Target, an NlpE N-terminal domain-containing protein from Pedobacter: MKISTTLLILLILSFCSCKKESLTSDLSDVVLNNKGILRVECSDCQISYSVQNKDYNVNVKDGSEDIAFFYASDFNLKTQVKSLEAQGIRLMVIDSYGRVVSNELNSCAKGEVREGSFRINAR

Starting binder, an 84-residue helical minibinder: IIIIIIRIIRITIRYLERRGGNRRARIILRLLRIILRKLERIIRRLRENRERRESREVREFIREQLIRLLRAAIKIIILIIEED

In silico complex, binder last:
């Protein structure tokens, strides 16, 4: 491996040194994991969601929240949104490639719970 | 720019395939192949976003994902060079 070595050494090697083995493990995570966005717009609501057998709960007040979720394989993103007052709630789901999987605006009564299930593809 | 990095990734993949190697080399090869597939899909999505969709926020997110993968590829390539 000669040509690739020459091309890259000139620009980068001089300052960055690979001092830590953890860089390889972190790089593996960056490459293997996908990042999606779960955007919730509401005045006062709670969102629960499940990613690969892990459950999360986030409270959203007075506006919106962009929640990052990470996945390695195809899965169904299950969500539950509880409205804490009468309001409009938008739920937007964006996958790692910027595909808008869902963008729903619903009028919700106080105490209303809406469930969702969205197929997220890793490819 | 992006085309150059993709070519470097392909060259590095061919080098590792010819060299063969240990477990580390196989892991690196797998990661580079995954990066290449993801880059191809992200570039297609950028093209689609320009043609149909609108949202600047979605476009910026796609660009962030692209940059993230390109940086990972560059770091992996540097690691290969430093080991040689």
């Amino acid at each position: 491996m000669k040509i690739s070595t020459t091309l890259l050494i000139l620009l980068i090697l001089s300052f960055c040194s690979c001092k830590k083995e953890s860089l390889t493990s972190d790089l593996s995570d960056v490459v293997l994991n996908n990042k999606g966005i779960l955007r919730v717009e509401c005045s006062d609501c709670q969102i629960s969601y499940s990613v690969q057998n892990k459950d999360y709960n986030v409270n959203v007040k007075d506006g919106s929240e962009d929640i990052a979720f990470f996945y390695a394989s195809d899965f169904n993103l299950k969500t539950q949104v509880k409205s804490l007052e009468a309001q409009g709630i938008r739920l937007m789901v964006i996958d790692s490639y910027g595909r808008v999987v869902s963008n729903e605006l619903n009028s919700c009564a106080k105490g209303e719970v809406r469930e969702g299930s969205f197929r997220i593809n890793a490819r | 720019i992006i085309i150059i990095i993709i070519r470097i990734i392909r060259i590095t993949i061919r080098y590792l395939e010819r060299r063969g190697g240990n477990r580390r080399a196989r892991i690196i090869l797998r990661l580079l192949r995954i990066i290449l597939r993801k880059l191809e899909r992200i570039i297609r999505r950028l093209r689609e976003n320009r043609e149909r969709r609108e949202s600047r926020e979605v476009r910026e997110f796609i660009r962030e994902q692209l940059i993230r993968l390109l940086r990972a590829a560059i770091k992996i390539i540097i690691l290969i060079i430093e080991e040689d």

The site includes a greasy helical stretch of the target around L27, V30 and V31, strand residues such as K35, I37 and I94, and a loop running from D95 to V100. The binder meets it mainly with its second and third helices. All structures here are predicted, and every effect on binding is computed from them rather than measured.

Each design makes swaps in the working design, the best binder so far, and is compared with it.

## Design 1

The binder's F61, on helix 3, lies against target K35, I37, I94, S96 and G98. What does F61D do?

Computed binding goes down sharply. D61 forms a salt bridge with target K35, but the ring's other contacts vanish and the binder shifts. One charge pair probably cannot replace so broad a contact surface.

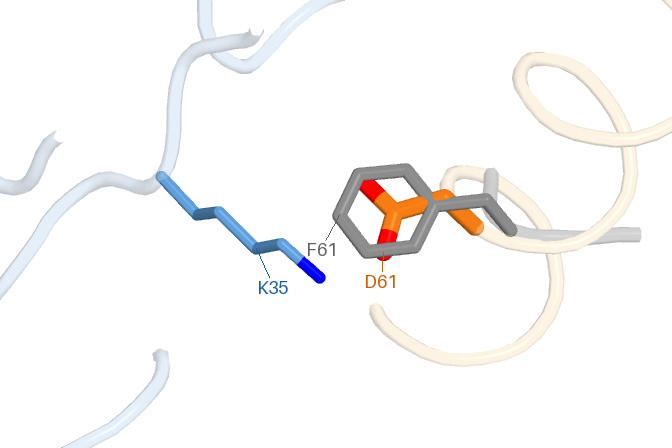
F61D beside target K35, with the old binder laid onto the new pose; close-ups show the old side chain in gray, the new in orange and target residues in blue. In every panel, a dashed line is a polar contact in that particular model; some don't hold up in repeat predictions, and the text doesn't count them.

## Design 2

Binder T12 has no steady target contact, while R68 hydrogen-bonds to the backbone of target V30 and N33. How does T12F/R68I fare?

The pair is computed to be unfavorable. F12 makes no lasting contact, I68 only grazes V30, and binder Q65 loses its bond to the target's S96 backbone. Isoleucine's side chain cannot donate hydrogen bonds, which may explain the decline, though neither swap is tested alone.

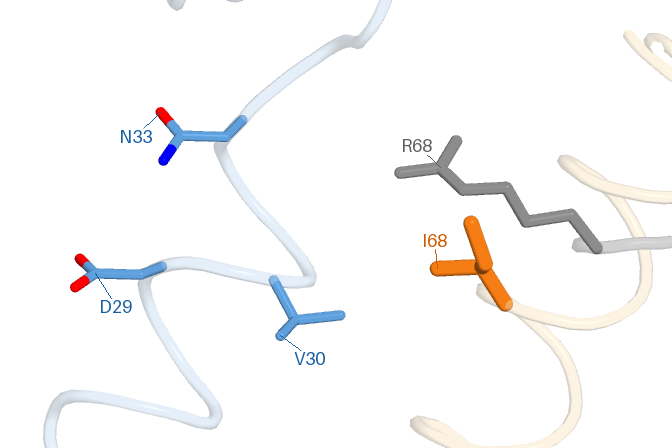
R68I with target D29, V30 and N33.

## Design 3

Binder R24 has no regular partner, and R45 bonds to the backbone of target G98 while resting against R99. What follows from R24Q/R45K?

Computed binding falls a long way. Q24 brushes target T24, K45 only skims Y97, G98 and R99, and binder F61 loses G98. If position 45 is responsible, positive charge alone seems insufficient to hold this loop.

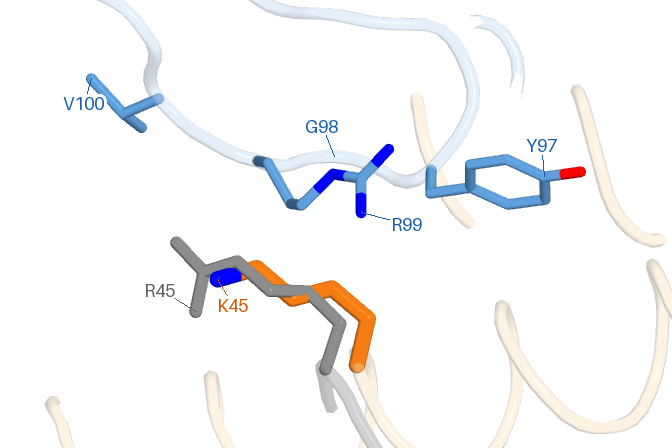
R45K with target Y97, G98, R99 and V100.

## Design 4

Binder I34, on helix 2, sits against target V31. What happens with I34K?

Computed binding goes down. K34 still reaches V31, but the binder shifts, parting its L31 from target L32 and its F61 from G98. A charged side chain likely suits this greasy patch poorly.

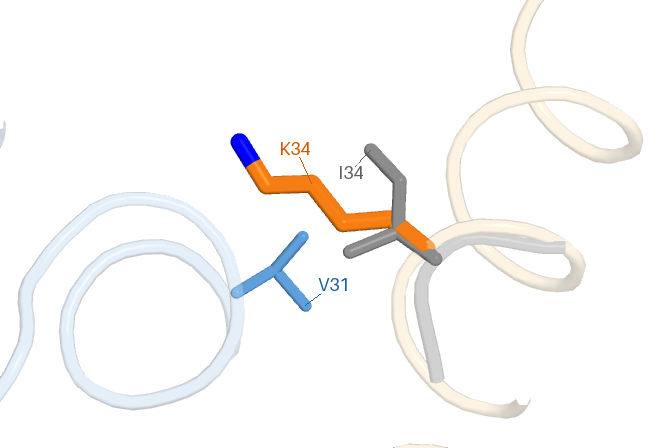
I34K with target V31, the old binder laid onto the new pose.

## Design 5

Binder R41 touches target Y97 and R123, and E57 has no steady contact. What is the effect of R41Q/E57V?

This pair is computed to be favorable and becomes the working design. Q41 hydrogen-bonds to Y97, V57 rests against target R39, and binder V58 gains target V100. The added nonpolar contact could help, as could removing a positive charge near target arginines, but the contributions are not separated.

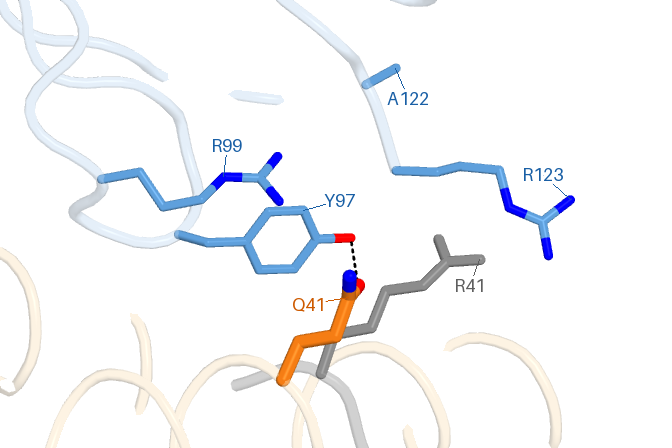
R41Q with target Y97, R99, A122 and R123.

## Design 6

Binder R45 bonds to the target's G98 backbone, and F61 now covers target K35, G36, I37 and I94. How does R45Q/F61H compare?

Computed binding goes up, and both swaps are carried forward. Q45 lies along target Y97, G98 and R99 without the old hydrogen bond. H61 stays against K35, G36 and I37 and bonds to the backbone of K35 and D95. Histidine plausibly fits because it offers a flat ring with polar nitrogens, although Q45 may share the credit.

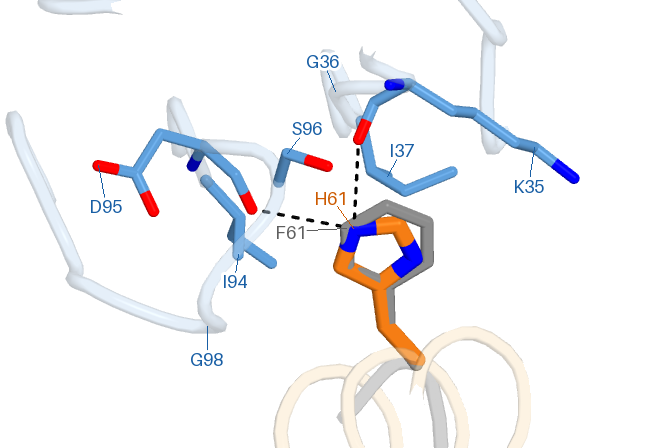
F61H with target K35, G36, I37, I94 and D95, the old binder laid onto the new pose.

## Design 7

Binder Y15 makes no steady contact, and A72 lightly touches target L27, V30 and V31. What does Y15W/A72E bring?

The result is computed to be unfavorable. W15 finds no partner, E72 presses against V30, and binder Q45 loses target Y97. Placing a carboxylate beside nonpolar residues is the likelier cost, though the tryptophan cannot be ruled out.

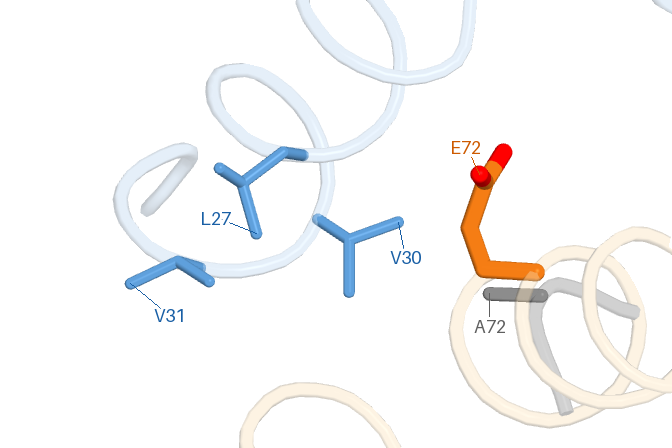
A72E with target L27, V30 and V31.

## Design 8

Binder E64 forms a salt bridge with target K35, while Y15 remains unengaged. What comes of Y15K/E64D?

Computed binding is about the same, so the working design stays. K15 grazes target K2, and the shorter D64 loses the salt bridge. That charge pair appears to contribute little.

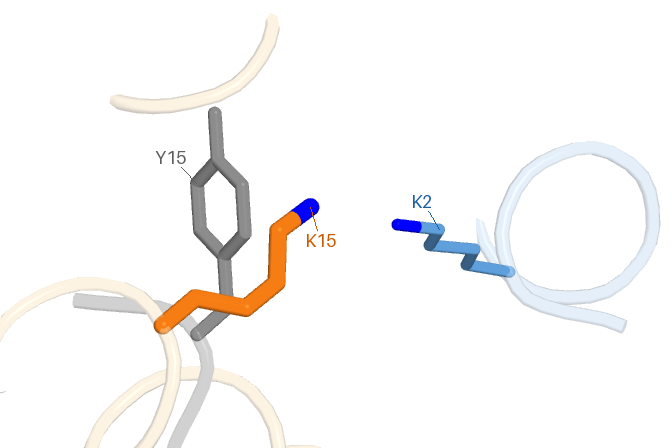
Y15K with target K2.

## Design 9

Binder L31 contacts target S28 and V31, and I78 contacts target L13. How does L31V/I78F turn out?

Computed binding goes down. The binder's new valine keeps only target V31, F78 has no steady partner, and binder I35 loses V31. New polar contacts appear, including a salt bridge from binder K75 to target D26, but they apparently do not offset the thinner nonpolar packing.

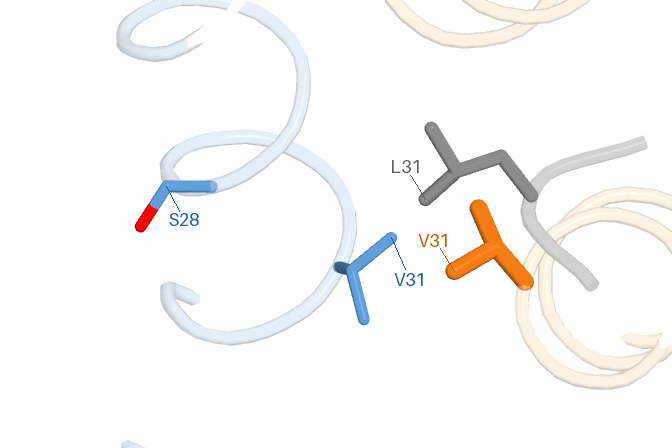
L31V with target S28 and V31.

## Design 10

Binder I35 touches target V31, and binder R37 sits close to the like-charged target R123. What does I35A/R37M change?

Computed binding hardly moves, and neither swap is kept. A35 still touches V31, M37 leaves R123, and binder L31 and I34 pick up target L32. These neighbors may compensate for the smaller alanine.

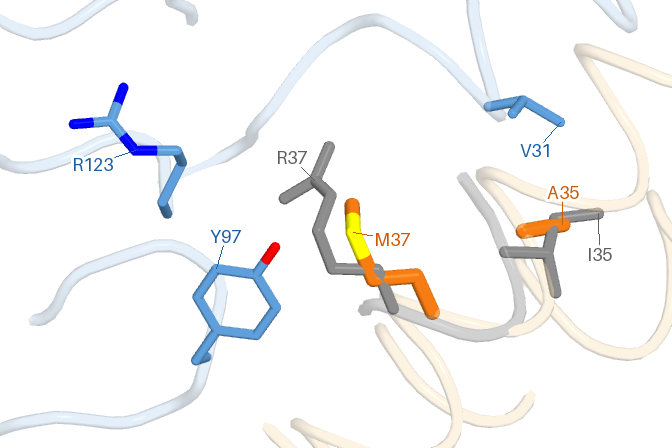
I35A/R37M with target V31, Y97 and R123.

## Design 11

Binder Q41 rests against target Y97, and L79 just reaches target L23 and L27. What about Q41I/L79M?

The pair is computed to be roughly neutral and is set aside. I41 contacts Y97 and R123, while M79 settles against L23. Position 41 seems able to meet the tyrosine without a polar side chain.

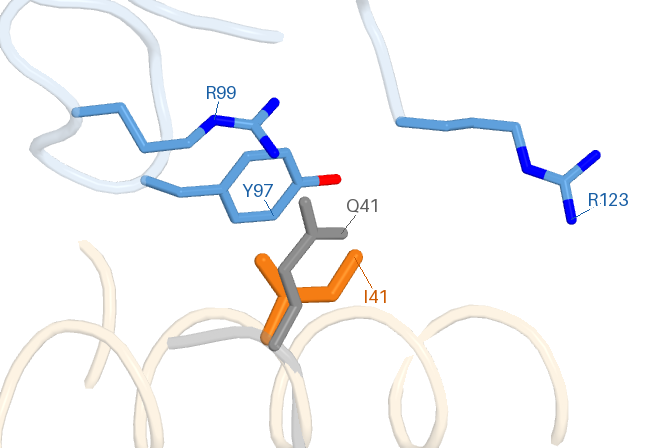
Q41I with target Y97, R99 and R123.

## Design 12

Binder I78, late in helix 3, lies against target L13. What does I78W do?

Computed binding holds steady, leaving the working design in place. W78 contacts target F15 instead, so the large ring probably just trades one greasy contact for another.

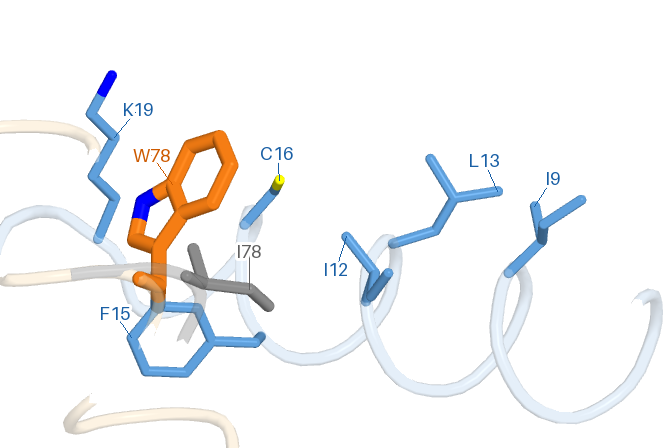
I78W with target I12, L13 and F15 among its neighbors.

## Design 13

Binder I62, on helix 3, touches G98 in the target's loop. How does I62A fare?

Computed binding goes up, and this becomes the working design. A62 only brushes Y97 and G98. Meanwhile binder N49 gains a hydrogen bond to the G98 backbone, V58 moves from G98 to target V100, and I8 meets target L8, although Q65 loses its bond to S96. The smaller side chain may let the loop settle better between the binder's helices.

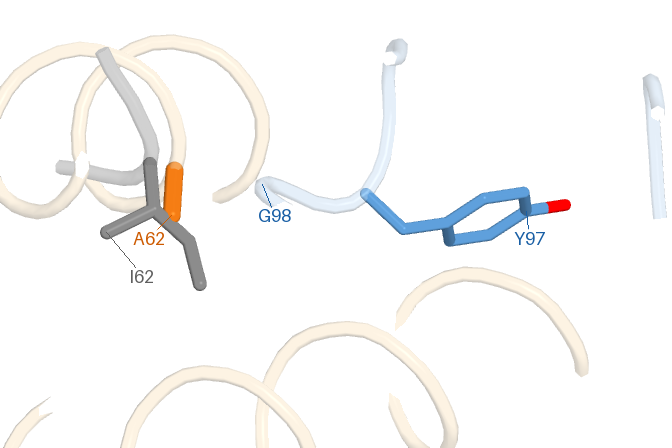
I62A with target Y97 and G98.

## Design 14

Binder I42 touches target Y97, and Q45 lies along Y97, G98 and R99. What is the result of I42Y/Q45L?

Together they are computed to be strongly unfavorable. Y42 adds a bond to the target's S96 backbone, but L45 loses G98, and binder N49 loses its bond there too. Tyrosine may crowd the loop, or leucine may suit its polar backbone poorly; either could be responsible.

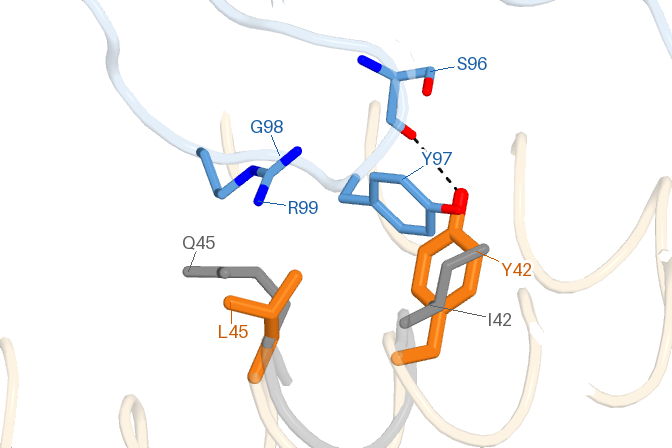
I42Y/Q45L with target S96, Y97, G98 and R99.

## Design 15

Binder I28 has no steady contact, and Q41 touches target Y97. What happens with I28Y/Q41R?

Computed binding is essentially unchanged, so both swaps are dropped. Y28 grazes target T24, and R41 keeps Y97 while approaching the positive R99. Arginine's return costs little here, hinting that E57V mattered more in design 5.

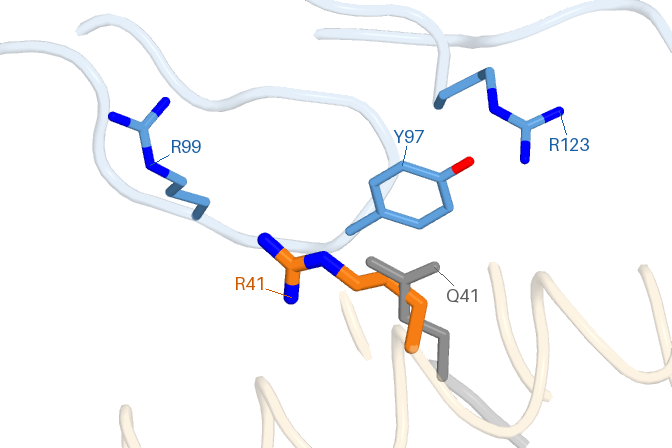
Q41R with target Y97, R99 and R123.

## Design 16

Binder K75, on helix 3, leans against target L27. What does K75M offer?

The swap is computed to be about neutral and is not kept. M75 touches both L27 and target F15, but binder I74 loses F15 and I8 loses target L8. The gains and losses may simply cancel.

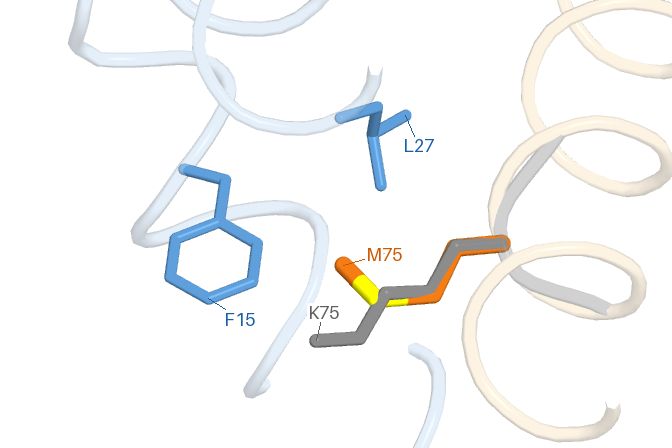
K75M with target F15 and L27, the old binder laid onto the new pose.

## Design 17

Binder Q65 lightly touches target K35 and S96, and I76 skims target L27. How does Q65H/I76T compare?

Computed binding goes down. H65 rests against S96 and bonds to its backbone, while T76 still skims L27. Elsewhere, binder I8, Q45 and R68 lose target L8, Y97 and V30 respectively. Those losses may outweigh the new bond, but the contacts do not reveal which swap causes them.

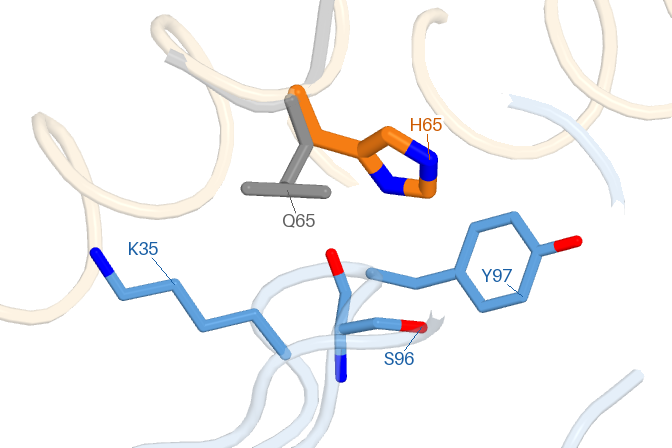
Q65H with target K35, S96 and Y97.

## Design 18

Binder K38 bonds to target N34 and the V31 backbone and touches Y97. H61 bonds to the backbone of target K35 and D95 and covers K35 through I37. What does K38M/H61S do?

Computed binding drops steeply. M38 keeps only Y97, and S61 keeps only the D95 bond. The binder shifts, and its L31 and I35 lose target V31. Two anchors are probably weakened at once, with their individual costs unknown.

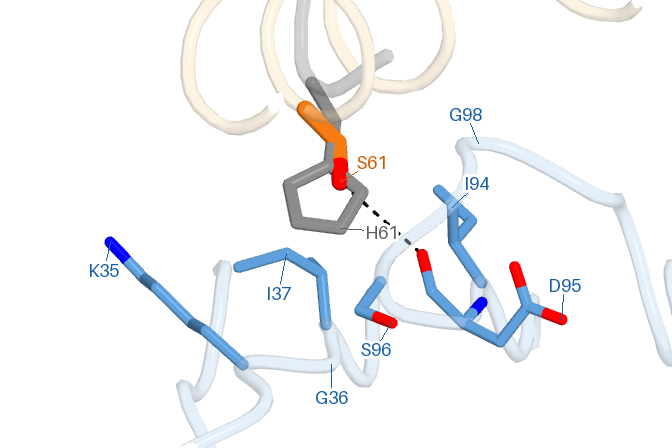
H61S with target K35, G36, I37, I94 and D95.

## The resulting binder

The best overall is design 13, carrying R41Q/R45Q/E57V/F61H/I62A. Its computed binding is far above that of the start, and its interface is predicted with confidence.

Final sequence: IIIIIIRIIRITIRYLERRGGNRRARIILRLLRIILRKLEQIIRQLRENRERRESRVVREHAREQLIRLLRAAIKIIILIIEED

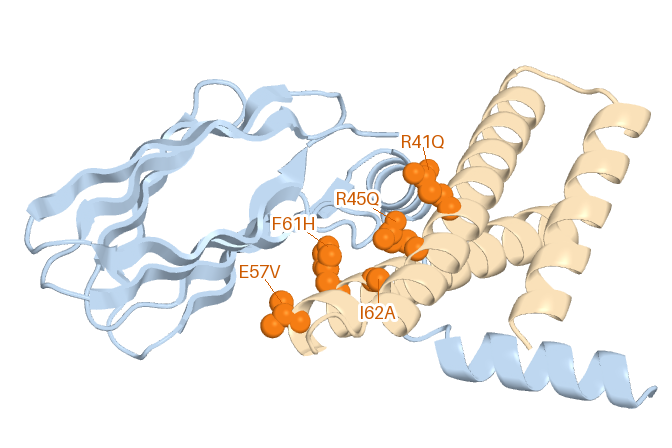
The whole final complex, with the target in pale blue, the binder in pale orange and side chains that differ from the start as orange spheres.

## What this target wants

The predictions favor a ring at binder position 61, against target K35 through I37, with histidine also bonding to the backbone of K35 and D95. They favor a small residue at 62, beside target Y97 and G98. Around that loop, the best predicted arrangement has binder I42 against Y97, Q45 along the loop and N49 bonded to G98, with V57 and V58 meeting target R39, I94 and V100.

Target V31 is best served in these models by nonpolar side chains at binder 31 and 34, with K38 bonding to its backbone and R68 beside target V30. Binder positions 35, 41, 64, 75 and 78 tolerate the right substitutions, or at least some conservative or nonpolar ones, with little computed change.

The predictions argue against a small polar residue at 61 or lysine at 34. Less certainly, because these came paired with other swaps, they disfavor lysine or leucine at 45, tyrosine at 42, glutamate at 72, and loss of K38 or R68. A new hydrogen bond or salt bridge is not expected to help when it comes at the expense of the surrounding packing.